Scientist: The target is an ABM domain-containing protein from Marinomonas, possibly just one domain of it: MYVITVVFIVYQENMEEFSTLVNKQAVDSLTKESECHLFDVAVGEGNGTTVPFFLYEIYSTKASFDAHLASDHFSDFSDKTASMVVKKDVQAWNKIN

The starting binder is a nanobody, numbered sequentially along its chain: QVQLVESGGGLVQAGASLRLSCAASGSYFDSPYIVMGWYRQAPGKQRELVAAIAIETGVTNYADSVKGRFTISRDRAKNMVYLQMNSLKPEDTAVYYCNFRLYLIPTDYNSWGQGTQVTVSS

Backbone model:
């Protein structure tokens, strides 16, 4: 299985709206994509200016992840959150168990 | 920067076909996480996704309203993306925009063409 990890660094003032949008993205991914098997979201401790969010996602294959990137719900999420995010770090892994 | 130029729009009768083309130029085409696609906007409506394609793998996605009628494709050698639109309906009338997105970099990149008008008369 193909694993994706994401760390979003989010402006503190956008934390609540970003949390709502990323949770909707998690629900949409799990309900609309048969090849998305897990989509967990965690929030870290902020520093007064920014707040980190961690995403852990599992897809059947890299092509399954490309289908996620090509989806309407992902492009909608990206558009709506663009001004809320300082930066992100995305990494891909192959699951060994 | 990525520049996008659409062509192929026009006025047609219901049931006809059109093929839209999007020529892309710029320095981002070596990334494995490029998604290109077509959006449309009718007067008084929000812009909506029509079709998208992941450039590396060719994986596609379509809006429900166009499934079975429209086909997105790409020519990586020519940096072109196409939208074949068959069985056109009056409700397909809109300005069609080519879109280029680069994901999985620290800040997502998003670029738009100027648009091409498609008008379908009954």

How does it sit?

Colleague: Every structure and outcome here is a computational estimate, not a measurement. The binder's CDR2 lies against the target's helical residues Lys62 to Ala70, with CDR1's Val35 alongside. Framework residues Tyr39 and Leu49 meet target Ser75 and Asp72, respectively. CDR3 stretches from target Phe74 and Asp79 to a strand at Lys88.

Scientist: Is the N110S mutant predicted to bind more weakly than the starting design, or more strongly?

Colleague: Probably neither, so the start remains the running best. Asn110 in CDR3 only grazes target Asp79, and the shorter serine makes no lasting contact. There seems little to lose.

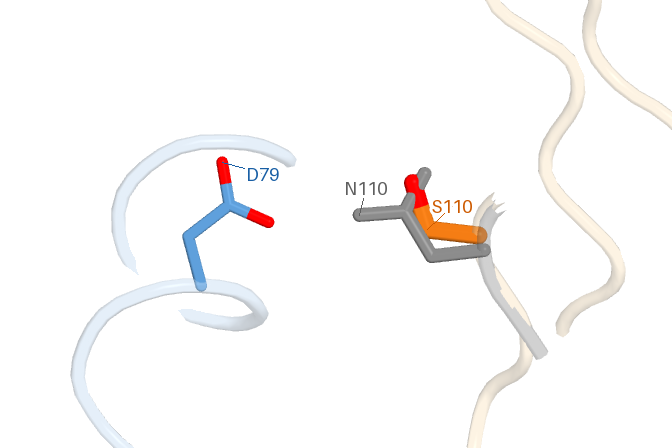
N110S near target Asp79, with the old side chain gray, the new one orange and target residues blue. Here and below, any dashes link polar atoms that lie close in one sampled model; a bond that most other predictions lack is treated as absent in the text.

Scientist: Would you expect E56D to destabilise the complex?

Colleague: No, it is likely stabilised, and this becomes the running best. Aspartate keeps CDR2's salt bridge to target Lys62, despite sitting near the like-charged target Asp66. Binder Thr57 also gains packing against target Ala63, so the shorter acid may let the loop settle closer.

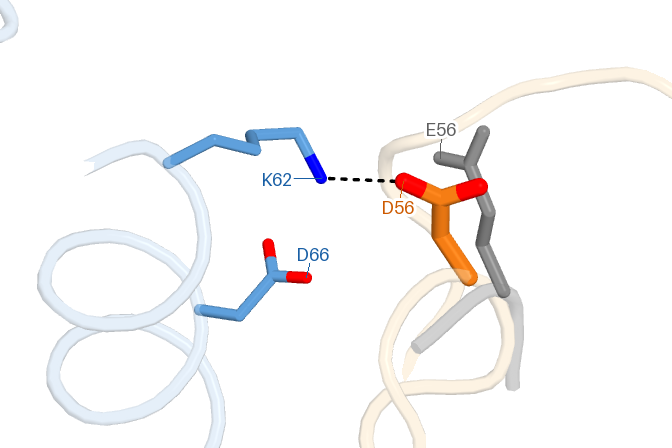
E56D with target Lys62 and Asp66.

Scientist: Suppose L102N were added. Would the binder become poorer?

Colleague: No, it is predicted to be better, and we keep the swap. Neither residue holds a steady target contact, but CDR3 rearranges. Its Leu104 leaves target Phe65 and Val90, while its Tyr103 gains packing on Phe65 and Lys88, plus a backbone hydrogen bond to Lys88. The benefit is presumably indirect, through loop shape.

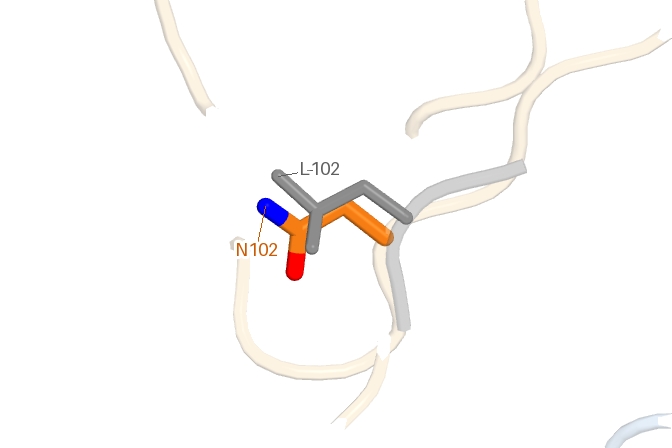
L102N, with no target residue near enough to draw.

Scientist: Say we engineer in P32G. Gain, loss, or no real change in predicted binding?

Colleague: A large predicted loss. Glycine preserves CDR1's backbone hydrogen bond to target Lys62. Over in CDR3, Asp108 gains packing on target Lys88, but Ile105 loses its backbone bond there. Replacing rigid proline with flexible glycine may loosen the binding conformation.

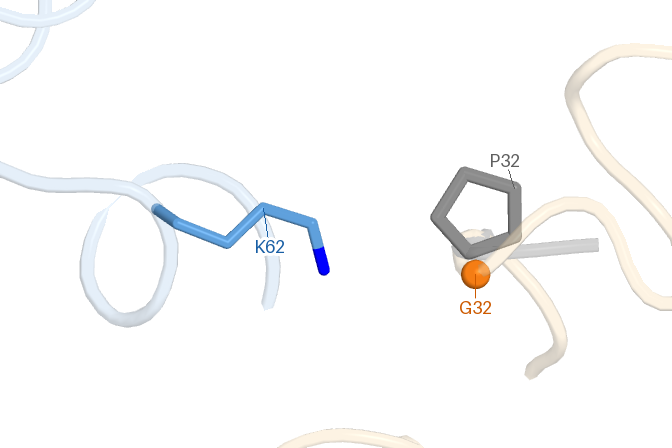
P32G with target Lys62.

Scientist: If we introduce T57I, should we expect improvement?

Colleague: No, expect a steep decline. Threonine in CDR2 packs against target Ala63 and Asp66 and hydrogen-bonds to the latter. Isoleucine has no hydroxyl and retains only Ala63. CDR1 also loses its hold on target Lys62 and Tyr2, suggesting that the threonine helps seat both loops.

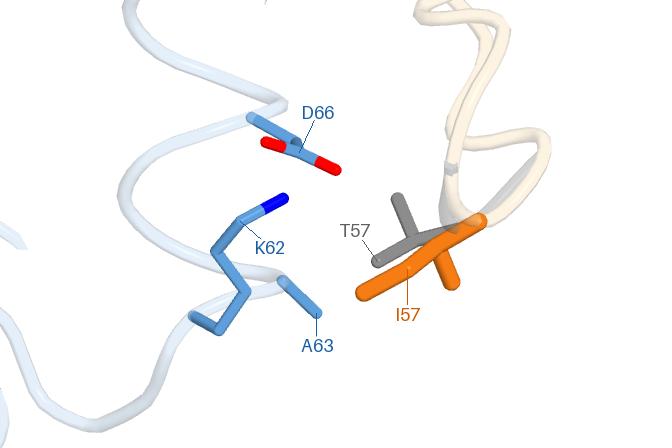
T57I with target Lys62, Ala63 and Asp66.

Scientist: Up, down, or flat: computed binding after R101K?

Colleague: Down, by prediction. Lysine keeps CDR3's salt bridge to target Asp79 but loses the hydrogen bonds to target Ser75 and Ser78. Charge alone seems insufficient, since arginine's broad guanidinium group can reach several partners at once.

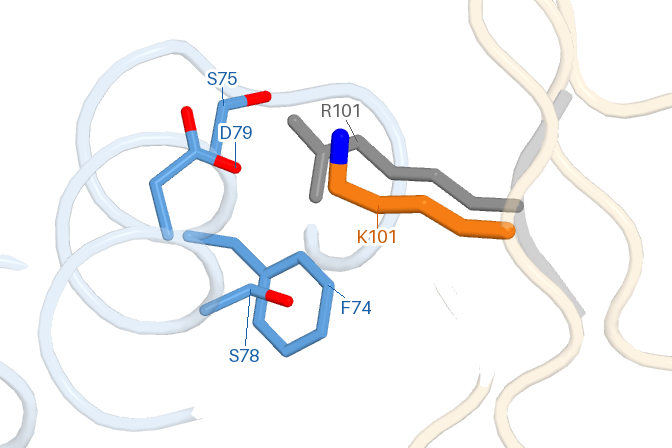
R101K with target Phe74, Ser75, Ser78 and Asp79.

Scientist: Is the V35L mutant expected to bind more weakly than the running best, or more strongly?

Colleague: Much more weakly, the prediction says. Valine in CDR1 rests against target Leu69 and Ala70, whereas leucine keeps only Ala70. Both are hydrophobic, so the longer side chain probably fits poorly this close to the helix.

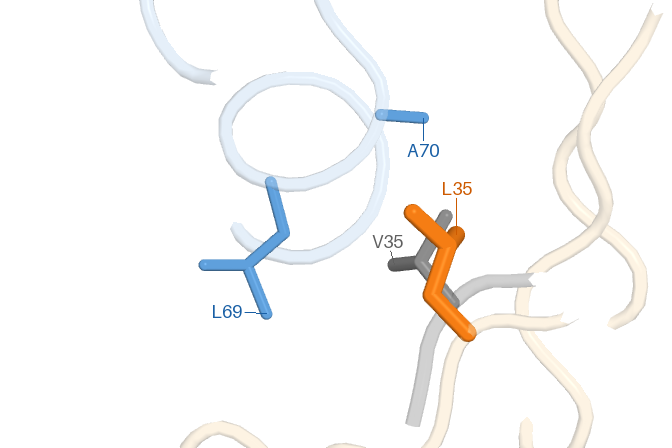
V35L with target Leu69 and Ala70.

Scientist: Would P106T destabilise the complex?

Colleague: No, stability likely stays the same, and the swap is not kept. This CDR3 position bonds to target Lys88 backbone to backbone, which threonine can also do. Binder Tyr103 loses packing against target Phe65, Lys88 and Val90, apparently at little cost.

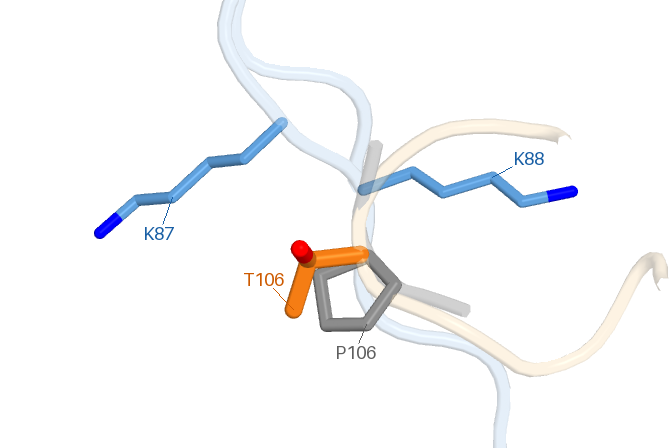
P106T with target Lys87 and Lys88.

Scientist: Suppose V59L were present. Would we have a poorer binder?

Colleague: Yes, far poorer in the prediction. Valine in CDR2 sits against target Ala63, Asp66 and Ala67. Leucine loses Asp66, and binder Thr57 stops packing on Ala63 and Asp66. Leucine branches farther from the backbone and may push the loop away.

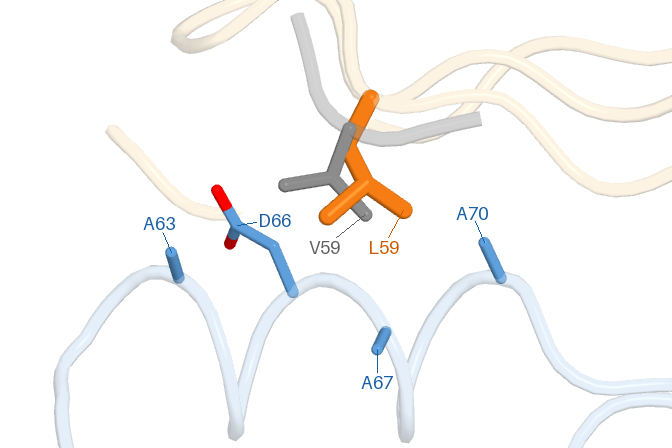
V59L with target Ala63, Asp66, Ala67 and Ala70.

Scientist: Say we put in Y103M. Gain, loss, or no real change?

Colleague: A predicted loss. Methionine covers the same target residues as this CDR3 tyrosine: Phe65, Leu69, Phe74, Lys88 and Val90. However, the backbone bonds to Lys88 from this position and from binder Ile105 disappear. A flexible chain may brace the loop less well than a ring.

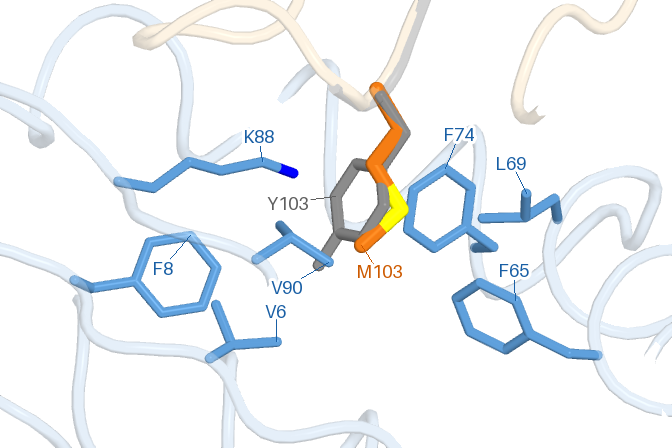
Y103M with target residues including Phe65, Leu69, Phe74, Lys88 and Val90.

Scientist: Should we expect the binder to improve with Y103L?

Colleague: No, expect a decline. Leucine keeps its backbone bond to target Lys88 and the hydrophobic contacts, but no longer packs on Lys88. Binder Ile105 again loses its bond. Together, these swaps suggest that tyrosine's shape matters beyond its hydrophobicity.

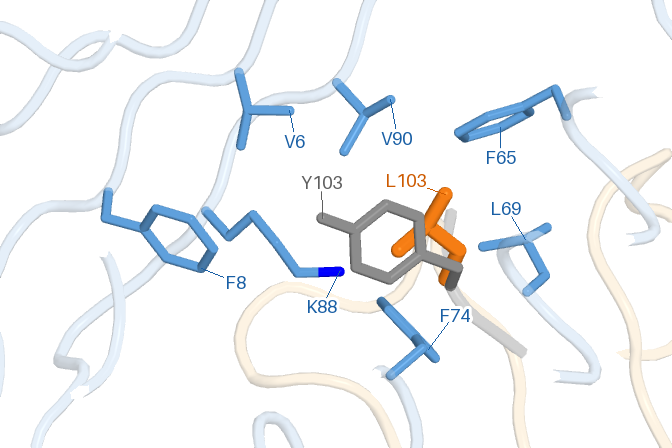
Y103L with target residues including Phe65, Leu69, Phe74, Lys88 and Val90.

Scientist: And modelled binding after I105G: up, down, or flat?

Colleague: Predicted to go up, making this the running best. Glycine retains CDR3's backbone bond to target Lys88, while binder Tyr103 loses packing on target Phe65, Lys88 and Val90. The contacts don't explain the gain, though glycine might ease backbone strain.

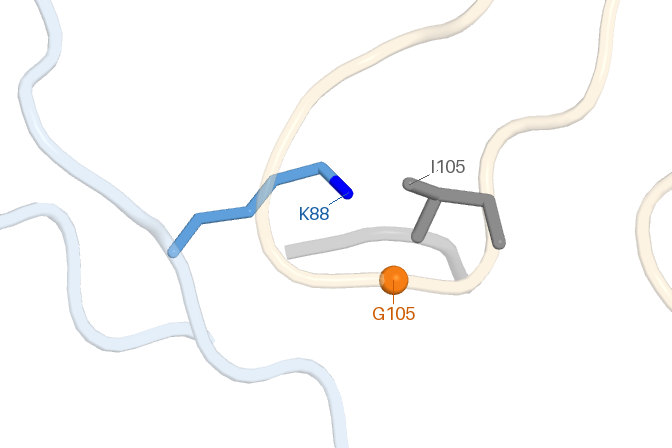
I105G with target Lys88.

Scientist: Is the Y33F mutant predicted to bind more weakly or more strongly?

Colleague: Probably about equally, so tyrosine stays. The CDR1 ring still packs against target Lys62, Phe65 and Leu69. The hydrogen bond to target Tyr2 goes, as does binder Thr57's contact with target Ala63. The hydroxyl appears dispensable.

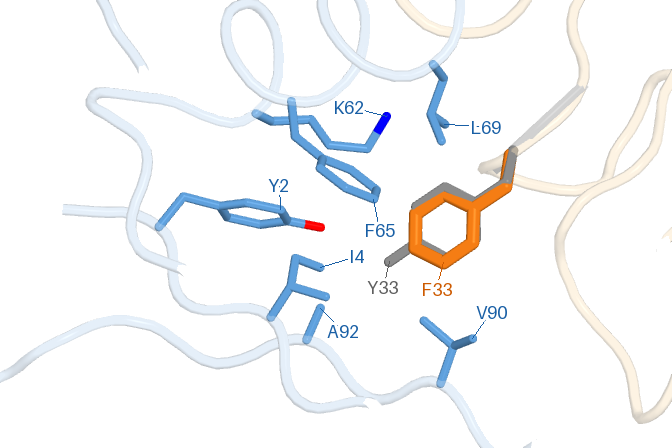
Y33F with target residues including Tyr2, Lys62, Phe65 and Leu69.

Scientist: Would you expect P32F to destabilise the complex?

Colleague: Yes, that is likely. Phenylalanine loses the backbone bond to target Lys62 and merely brushes Lys62 and Asp66. Binder Tyr33 loses its bond to target Tyr2, and binder Thr57 slips off target Ala63. With both glycine and phenylalanine faring worse, proline probably helps shape CDR1.

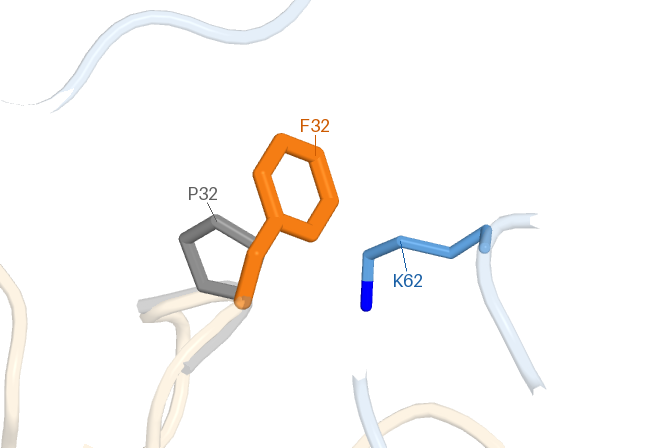
P32F with target Lys62.

Scientist: Suppose we add V59I. Would the binder be poorer?

Colleague: No, it is predicted to be about as good, and valine stays. Isoleucine preserves the packing on target Ala63, Asp66 and Ala67. Unlike leucine, it shares valine's branch at the beta carbon, so shape seems to matter more than size.

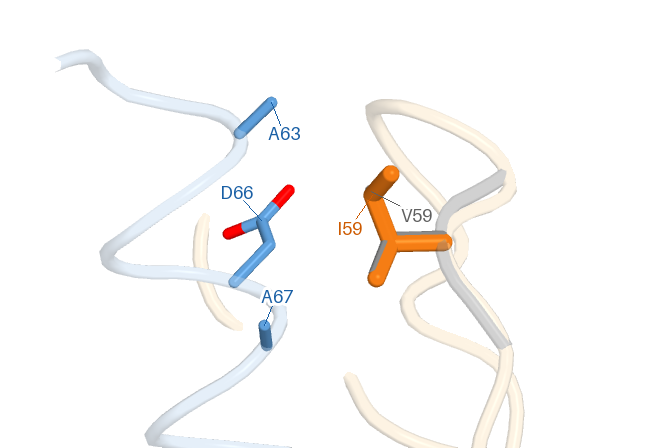
V59I with target Ala63, Asp66 and Ala67.

Scientist: Say we try P106A. Gain, loss, or no real change?

Colleague: No real change is expected, so proline stays. Alanine, like threonine, maintains the backbone bond to target Lys88, which suggests the side chain matters little.

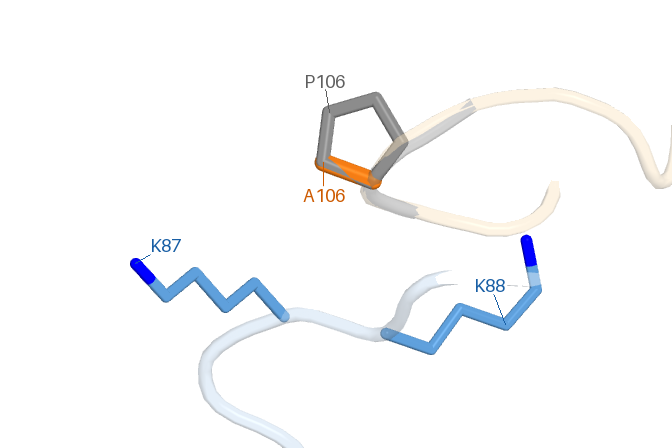
P106A with target Lys87 and Lys88.

Scientist: Which design is best overall?

Colleague: E56D+L102N+I105G, which has a confidently modelled interface and is predicted to bind far better than the start: QVQLVESGGGLVQAGASLRLSCAASGSYFDSPYIVMGWYRQAPGKQRELVAAIAIDTGVTNYADSVKGRFTISRDRAKNMVYLQMNSLKPEDTAVYYCNFRNYLGPTDYNSWGQGTQVTVSS

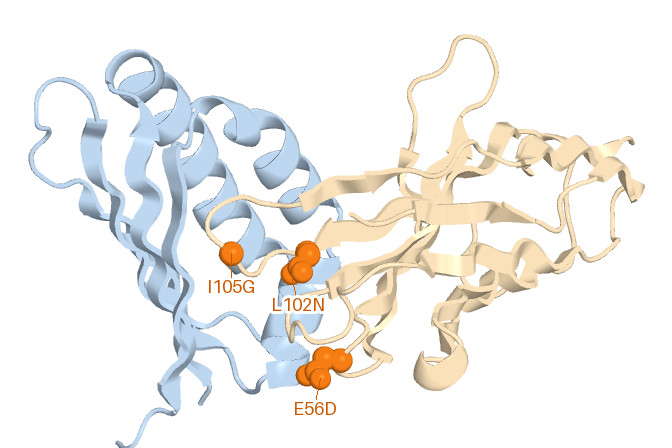
The final complex, with the target pale blue, the binder pale orange and side chains changed from the start as orange spheres.

Scientist: So what does this target want from a binder?

Colleague: Against the target's helix, the predictions favor a close fit: valine at binder position 35, valine or isoleucine at 59, and threonine at 57 to bond with target Asp66. Aspartate at 56 is preferred to glutamate opposite target Lys62. In CDR1, they favor proline at 32 and accept either tyrosine or phenylalanine at 33.

In CDR3, they favor arginine at 101 facing target Asp79, and tyrosine at 103 on target Leu69 and Phe74. Target Lys88 is held largely through backbone bonds, along with a salt bridge from binder Asp108. Asparagine at 102 and glycine at 105 seem to help indirectly, while 106 and 110 tolerate the swaps tried.

The predictions argue against leucine at 35 or 59, isoleucine at 57, glycine or phenylalanine at 32, lysine at 101, and methionine or leucine at 103.